Researcher: The target is a calcineurin-like phosphoesterase domain-containing protein from Dothideomycetes incertae sedis.

Target sequence: MCLLGDIGLAKDEGLFIFLEKLLAGTPNLKIFYVMGNHEPYQISIQDTQSGFSAFEKSMTHQYDHRFILLDRKRFDSNETITVLGCTLWTSIMPSEILTVSSRLTDWNEIRGIKGWSVDDHLNAHKEDLTWLNQEVQKTNQTEPDRQIAILTYHSLATDPTANNSAHTGNDVKLGFVTDLSSQSCWTNPQVKLWAFGHNHYSCSYRDEANGKLVVSN

Starting nanobody, numbered sequentially along its chain: QVQLQESGGGLVQAGGSLRLSCAKSGRTFSNIVWGWFRQAPGKEREFVAAIMGKEGITNYADSVKGRFTILRDKGMNTAYLQMNSLEPEDTAVYYCAALPTDPGLTDPELFWGQGTQVTVSS

Computed backbone of the complex, before any changes:
Amino acid sequence: MCLLGDIGLAKDEGLFIFLEKLLAGTPNLKIFYVMGNHEPYQISIQDTQSGFSAFEKSMTHQYDHRFILLDRKRFDSNETITVLGCTLWTSIMPSEILTVSSRLTDWNEIRGIKGWSVDDHLNAHKEDLTWLNQEVQKTNQTEPDRQIAILTYHSLATDPTANNSAHTGNDVKLGFVTDLSSQSCWTNPQVKLWAFGHNHYSCSYRDEANGKLVVSN
Amino acid sequence: QVQLQESGGGLVQAGGSLRLSCAKSGRTFSNIVWGWFRQAPGKEREFVAAIMGKEGITNYADSVKGRFTILRDKGMNTAYLQMNSLEPEDTAVYYCAALPTDPGLTDPELFWGQGTQVTVSS
Repeated sequence: MCLLGDIGLAKDEGLFIFLEKLLAGTPNLKIFYVMGNHEPYQISIQDTQSGFSAFEKSMTHQYDHRFILLDRKRFDSNETITVLGCTLWTSIMPSEILTVSSRLTDWNEIRGIKGWSVDDHLNAHKEDLTWLNQEVQKTNQTEPDRQIAILTYHSLATDPTANNSAHTGNDVKLGFVTDLSSQSCWTNPQVKLWAFGHNHYSCSYRDEANGKLVVSN
Repeated sequence: QVQLQESGGGLVQAGGSLRLSCAKSGRTFSNIVWGWFRQAPGKEREFVAAIMGKEGITNYADSVKGRFTILRDKGMNTAYLQMNSLEPEDTAVYYCAALPTDPGLTDPELFWGQGTQVTVSS
């Protein structure tokens, strides 16, 4: 099961109670969890990361490592399949910030992410993308027979169908998709699957140029 | 409370240059996303140029790329629009916009100037 962001707030004990109930109620269920931009709402990024890390550690002991937090993390499912995951964040253009007021929530001190600036957002995107490209390149150089699945919150896809054109209003499309068509994490043939959240649109398609399967919830 | 005032507009012949300024008064901020917009008669307001972040990330409307340059001061009190190779189609009221993005803002708000007229004669 892949939970790709915006599942709940990290400050809410109900989120972690829900996640544990899923593990307890379903034998052998493995959960891959990617944090979205809403998980840290009303607290800091640091407190959110600490809360999820403590939960992962607790679930590793009690539930045989069946909860896996993907915060710039590689997980080898078996001898042939590697899972890479991060939030990714978005590459946001200044014009997009100025034209969509709904994008301001993340930077609101009370309702959004505590102590979070536009520069922090841009840096988080840069760090996640750099890490993702480095991990894919390293795997290509040292483990060329492995297949890679990438799990993110924000979309990487370059196909318009991944960004449903029927999305409307102030939260439409801005900051949901980053064009990474030239990045190694997209172009590398070992990357077979890319799954993402936060598109308000479900899709499943295979990219005709490279054969990668792209999936959104 | 924040107020924006544009200046530097006027009448210019095609091929000429103008430099618009936008002065911010009121509360001090360390981080502002600055933008310029314009509105020609009978048209909707359209994006022209914007700048953000410590590195000065910019983007421009396709119609002004290579001719216009957005600039700002380090103190986040003034933004500029350098307009070169002006064309009659650039005739519009130009509006400055500022969005403070400092960490800890409870209600980030987009502020607008009153506008300054630019008229490009053929």

Every structure here is predicted, and every verdict on binding is computed from those structures rather than measured.

What does T106P+P108Y in CDR3 do?

Modeller: The variant is about level with the start by the score. Binder Y108 leaves proline's contact with target N108 to lie against W107 and V118, hydrogen bonding to the V118 backbone. Binder P106 trades contact with target I110 for a backbone bond to E109. Losses elsewhere, including binder K54's bond to target D119, may offset these gains. The start remains the current lead.

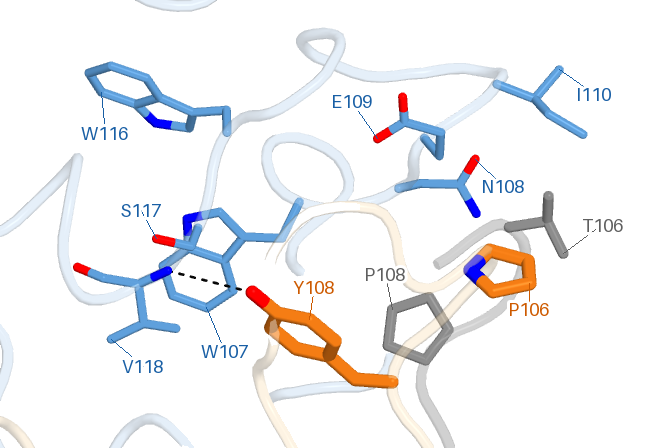
T106P+P108Y near target W107, N108, E109 and V118, with old side chains gray, new ones orange and target residues blue. Throughout, dashed lines are the polar contacts of just the one model drawn; some don't hold up in repeat predictions, and the text doesn't count them.

Researcher: How about N59T in CDR2 with G104K+P108T in CDR3?

Modeller: That is a far poorer predicted binder, with no reliable placement on the target. In the current lead, binder N59 hydrogen bonds to target S95, and binder G104's backbone to target E109. Threonine may not reach as asparagine does, or lysine may distort the loop, but the effects cannot be separated.

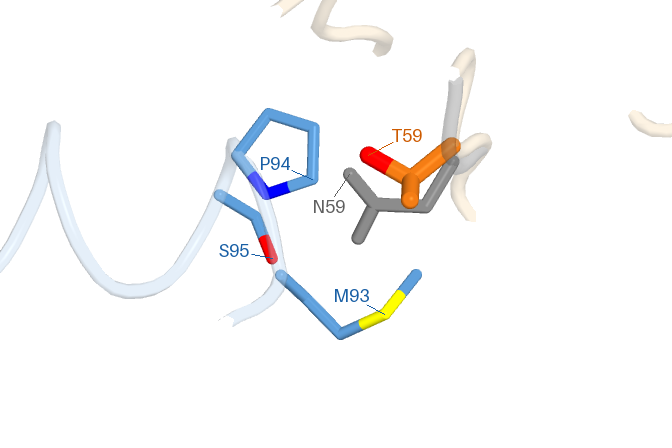
N59T overlaid on the earlier pose, near target M93, P94 and S95.

Researcher: And G35I+I51F+L110Y, one replacement in each CDR?

Modeller: The calculation strongly disfavors it and finds no convincing complex. Binder G35 and L110 only graze target L98 in the current lead, as binder I51 does target P94. Such slight contacts explain little, though three larger side chains could disturb the nanobody's own packing.

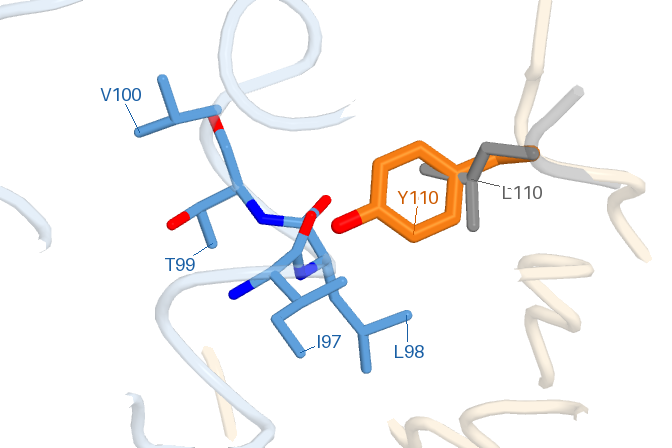
L110Y overlaid on the earlier pose, beside target I97, L98 and T99.

Researcher: What happens with V33M in CDR1 and L99F+L110F in CDR3?

Modeller: It is expected to be a much weaker binder, and its position is uncertain. Originally, binder V33 rests against target P94 and L98, and binder L99 against target L104. The replacements stay hydrophobic, so shape or bulk is the likelier problem.

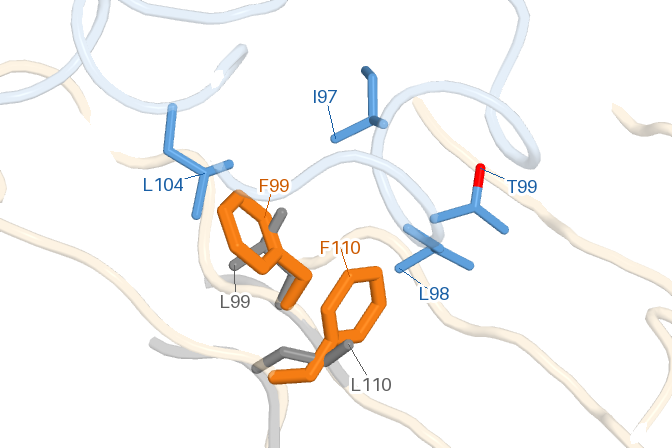
L99F+L110F on the earlier pose, with target L98 and L104.

Researcher: What about M52F in CDR2 with T101S+D107Y in CDR3?

Modeller: By the score it is far inferior, and no dependable binding mode emerges. Binder M52 fits against target M93, P94, I97 and L122 in the current lead, while binder T101 meets target V118. A rigid ring may follow that surface less well than methionine, and serine lacks threonine's methyl group, but neither is tested alone.

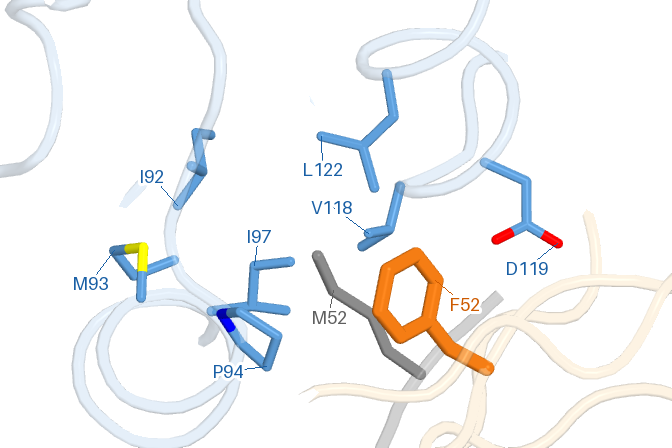
M52F among target M93, P94, I97 and L122.

Researcher: How does V33A+G53R+P103I, spread across the CDRs, fare?

Modeller: It is strongly disfavored by the calculation, which cannot place it with confidence. The replacements shorten the side chain against target P94 and L98, put a charge near target D119, and remove the proline against target G115 and S117. Any of them could be responsible.

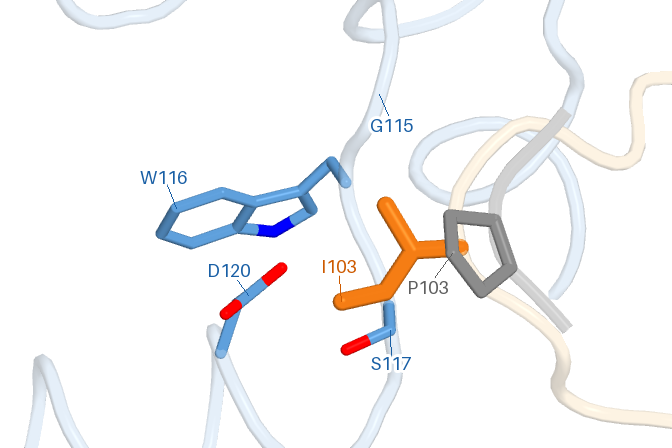
P103I overlaid on the earlier pose, near target G115 and S117.

Researcher: And N59D+P103S, in CDR2 and CDR3?

Modeller: This is a better predicted binder and becomes the current lead. Binder D59 keeps a hydrogen bond to target S95 and lies against M93, P94 and S95. Binder S103 retains contact with target G115 but not S117, and binder E55 gains a salt bridge to target K126. Aspartate may suit the start of the target helix at P94, since helix N-termini favor negative charge, though the gain belongs to the pair.

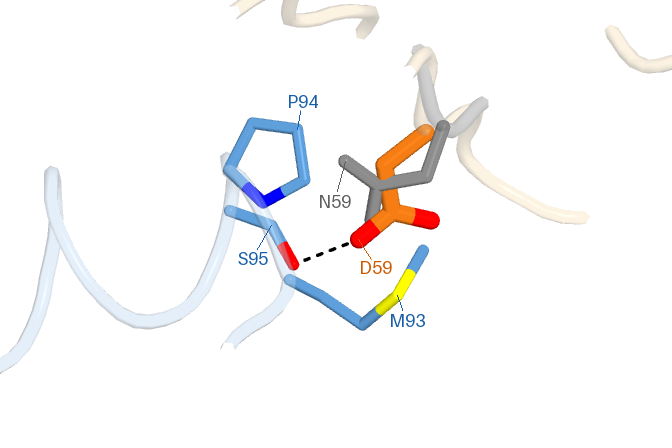
N59D beside target M93, P94 and S95.

Researcher: From there, what does N31D+D59Q+T106S do?

Modeller: Much weaker binding is expected, with no trustworthy complex. Binder position 31 in CDR1 lies near target D119, so aspartate could be repelled. Glutamine may be too long for binder D59's fit at target S95, and serine trims the CDR3 side chain that meets target I110.

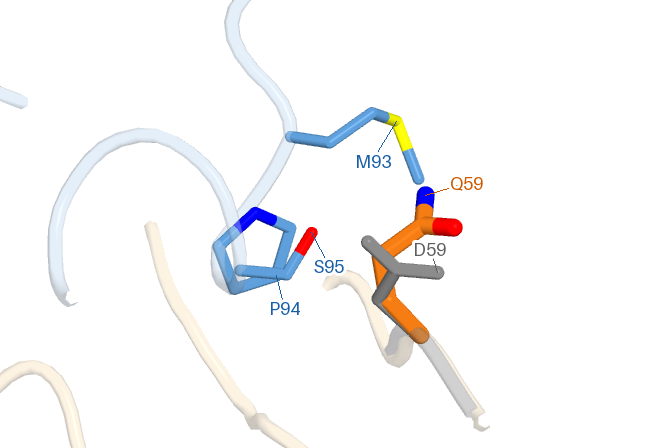
D59Q on the earlier pose, by target M93, P94 and S95.

Researcher: What of A50L+I57V in CDR2 with T106R in CDR3?

Modeller: The variant is far inferior by the score, and its docking is unresolved. Binder A50 and I57 both touch target P94 in the current lead, so enlarging one and shrinking the other may spoil the fit around that ring. Arginine also brings bulk and charge beside target I110.

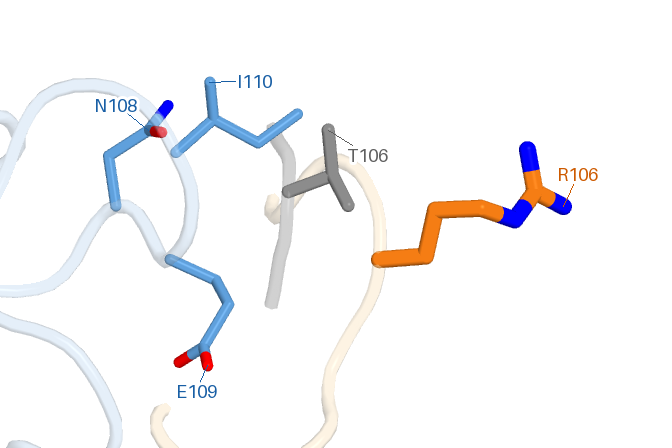
T106R overlaid on the earlier pose, near target N108, E109 and I110.

Researcher: How about M52Y+S103P, which restores the CDR3 proline?

Modeller: It is a poorer predicted binder. Binder P103 regains target S117, and binder Y52 reaches target V118 and hydrogen bonds to D119, but gives up methionine's contacts with M93 and I97. Binder K54's backbone bond to target D119 and binder E55's salt bridge also disappear. The new contacts apparently do not repay those losses.

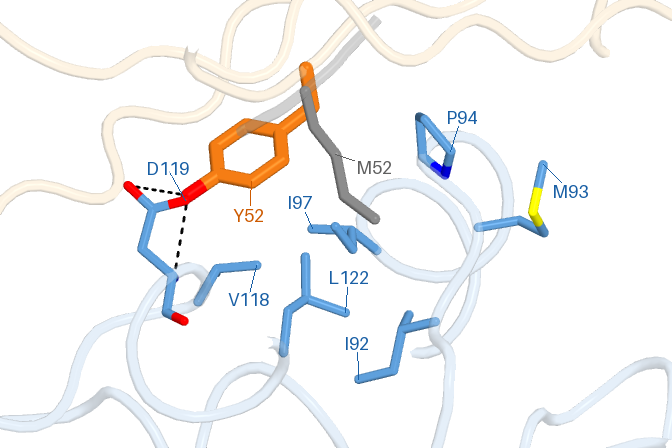
M52Y with target P94, I97, V118, D119 and L122.

Researcher: And G35K in CDR1 with L105T in CDR3?

Modeller: The calculation heavily disfavors this pair and yields no credible arrangement. Lysine may be hard to accommodate where binder G35 lies close to target L98. Binder L105 bonds backbone to backbone with target E109 in the current lead, a geometry that beta-branched threonine might disturb.

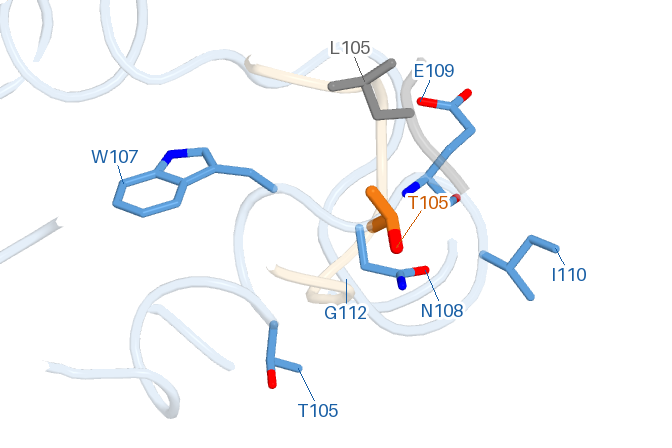
L105T on the earlier pose, beside target N108, E109 and I110.

Researcher: What comes of M52A+G53Y in CDR2 with P108Y in CDR3?

Modeller: It is expected to be a stronger binder and takes over as the current lead. Binder A52 keeps only target P94, while binder Y53 covers target I97, V118, D119 and L122 and hydrogen bonds to the I92 backbone. Alanine plausibly makes room for the neighboring ring.

Binder Y108 lies against target L104 and W107, bonding to the latter's backbone. Binder D59 adds a bond to the target S95 backbone, although binder G104 loses its bond to target E109. Both tyrosines combine a broad nonpolar face with hydrogen bonding, but neither can take sole credit.

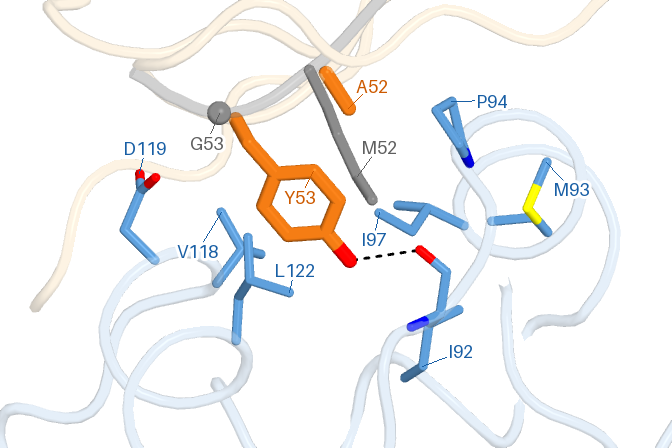
M52A+G53Y among target I92, P94, I97, V118, D119 and L122.

Researcher: What does L105F+Y108H+L110S do within CDR3?

Modeller: That makes a far poorer predicted binder, and the pose shifts. Binder H108 hydrogen bonds to the backbones of target S102, W107 and W116, and binder S110 to that of target L98. However, binder position 105 loses its bond to target E109, and CDR2 loses contacts with target S95, V118 and D119. The new bonds seem to come at the expense of the wider fit.

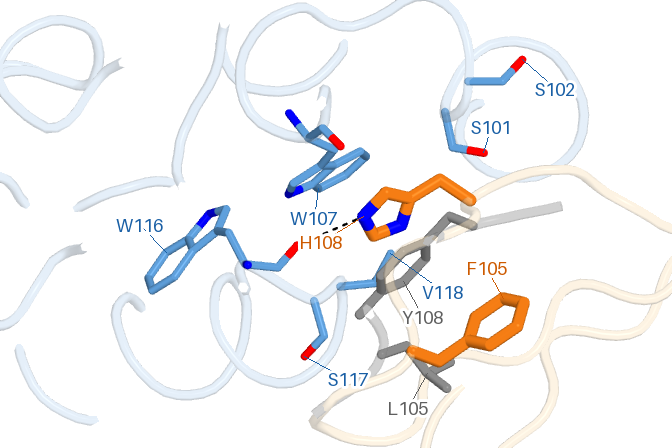
L105F+Y108H near target S102, W107 and S117, with the old binder overlaid on the new pose.

Researcher: And S103R+T106P+D107R in the same loop?

Modeller: This variant is superior by the score and is now the current lead. Where binder S103 has no steady partner, R103 touches target G115 and forms a salt bridge with D120. Binder P106 keeps the backbone bond to target N108 and gains one to E109, as binder L105 loses its own. Binder Y108 moves its hydrogen bond to the target V118 backbone.

Binder R107, like the aspartate before it, only brushes target N108. Added positive charge may suit this acidic neighborhood, and proline may steady the loop, but the contributions are not isolated.

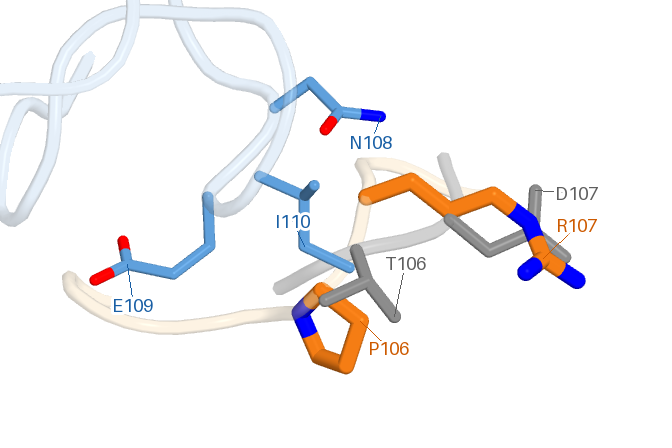
T106P+D107R beside target N108, E109 and I110.

Researcher: How does V33Y in CDR1 with I51Y+E55Y in CDR2 compare?

Modeller: It is disfavored by the calculation. Binder Y33 adds target P94 and V118 to valine's contacts, while position 51 stays peripheral. Binder Y55 exchanges the salt bridge to target K126 for a hydrogen bond to D119, with which binder K54 now pairs. Yet binder F37 and A52 lose packing, and Y53 loses its bond to target I92, suggesting that the added rings displace their neighbors.

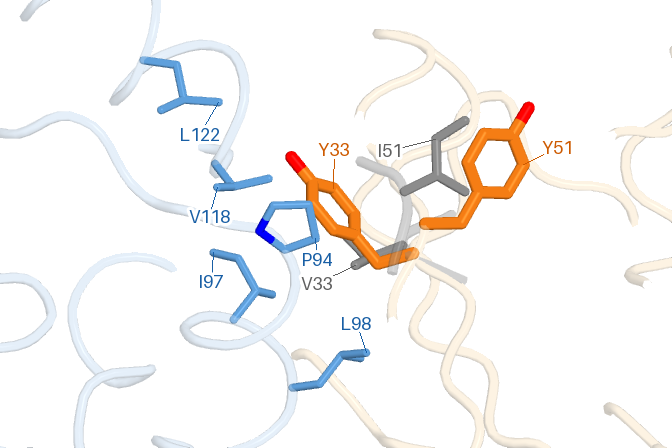
V33Y+I51Y with target P94, I97, L98 and V118.

Researcher: What about A50F+I57M in CDR2 with R103T in CDR3?

Modeller: A much weaker binder is expected, without a reliable bound structure. Threonine cannot keep arginine's salt bridge to target D120, and phenylalanine may crowd target P94. Both variants that enlarge binder A50 fare badly, though both also change I57 and CDR3.

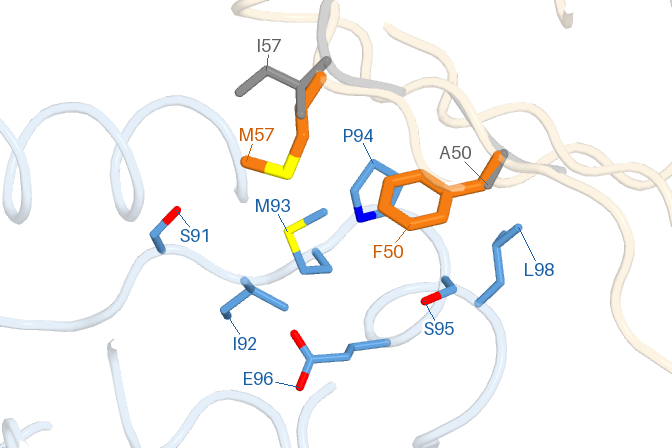
A50F+I57M overlaid on the earlier pose, around target M93, P94 and S95.

Researcher: And Y53W+D59N in CDR2 with L110K in CDR3?

Modeller: By the score, it is far inferior. Binder W53 holds none of tyrosine's contacts steadily, including the bond to target I92. Binder N59 preserves the hydrogen bonds to target S95, and binder K110 gains one to the target L98 backbone. Tryptophan, larger and lacking the hydroxyl, is therefore a plausible cause, although the charge changes could also matter.

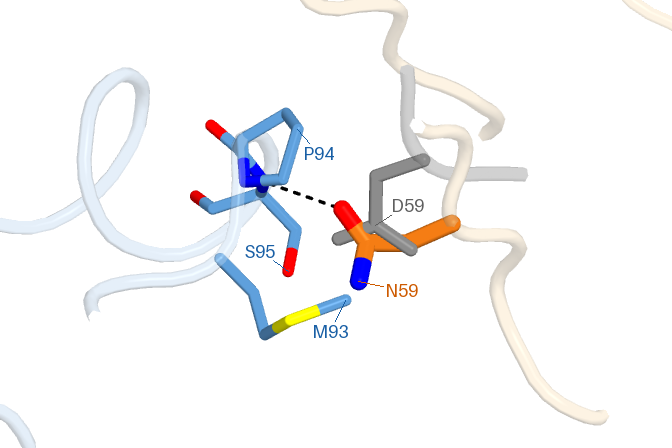
D59N beside target M93, P94 and S95.

Researcher: What happens with G104T+L105R in CDR3?

Modeller: It is a poorer predicted binder, so the current lead stands. Binder T104 loses glycine's faint contact with target E109, and binder R105 only skims that residue, forming no salt bridge. The contacts do not really explain the decline.

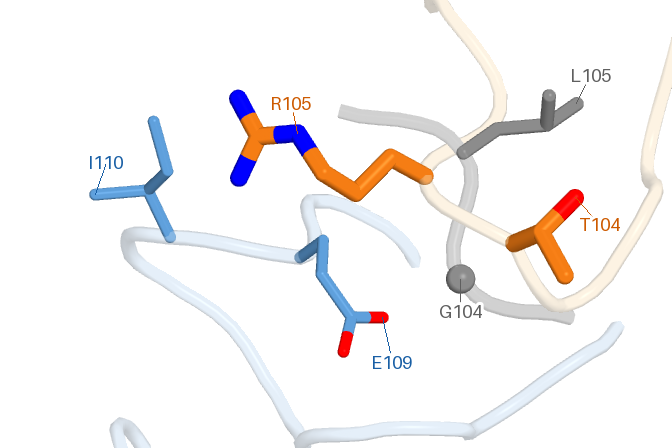
G104T+L105R near target E109 and I110.

Researcher: Which design is best overall?

Modeller: The one carrying M52A+G53Y+N59D+P103R+T106P+D107R+P108Y. It is a far better predicted binder than the start, with a confidently modelled interface.

Final sequence: QVQLQESGGGLVQAGGSLRLSCAKSGRTFSNIVWGWFRQAPGKEREFVAAIAYKEGITDYADSVKGRFTILRDKGMNTAYLQMNSLEPEDTAVYYCAALPTDRGLPRYELFWGQGTQVTVSS

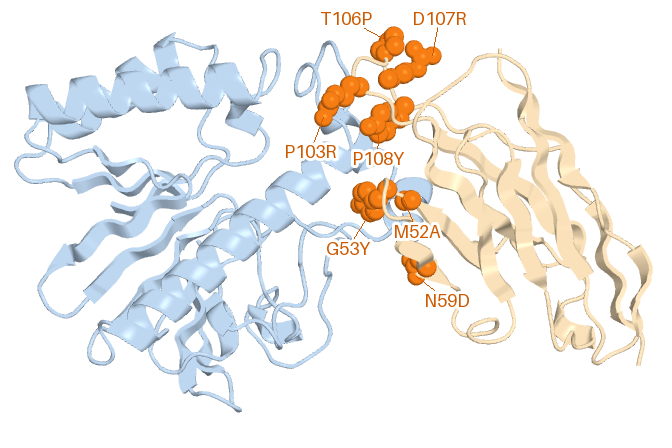
The whole final complex, with the target pale blue, the binder pale orange and side chains that differ from the start as orange spheres.

Researcher: What does this target want from a binder?

Modeller: In CDR2, the predictions favor tyrosine at 53, covering target I97, V118 and L122 and bonding to the I92 backbone. Small residues at binder 50 and 52 join I57 around target P94, while binder D59 hydrogen bonds to target S95. Binder V33 and framework F37 cover target L98, and framework F47 meets target S95.

In CDR3, they favor tyrosine at 108 against target W107, and proline at 106 with backbone bonds to target N108 and E109. Complementary charges complete the interface: binder E55 with target K126, and binder R103 with target D120.

The predictions disfavor variants with extra bulk at binder 33, 35 or 50, aromatic rings at 52, tryptophan at 53, or replacements of G104 and L105. Because every variant combines replacements, these preferences are inferences. Across them, new contacts tend to be favored when they leave the CDR2 fit around target P94 and D119 intact.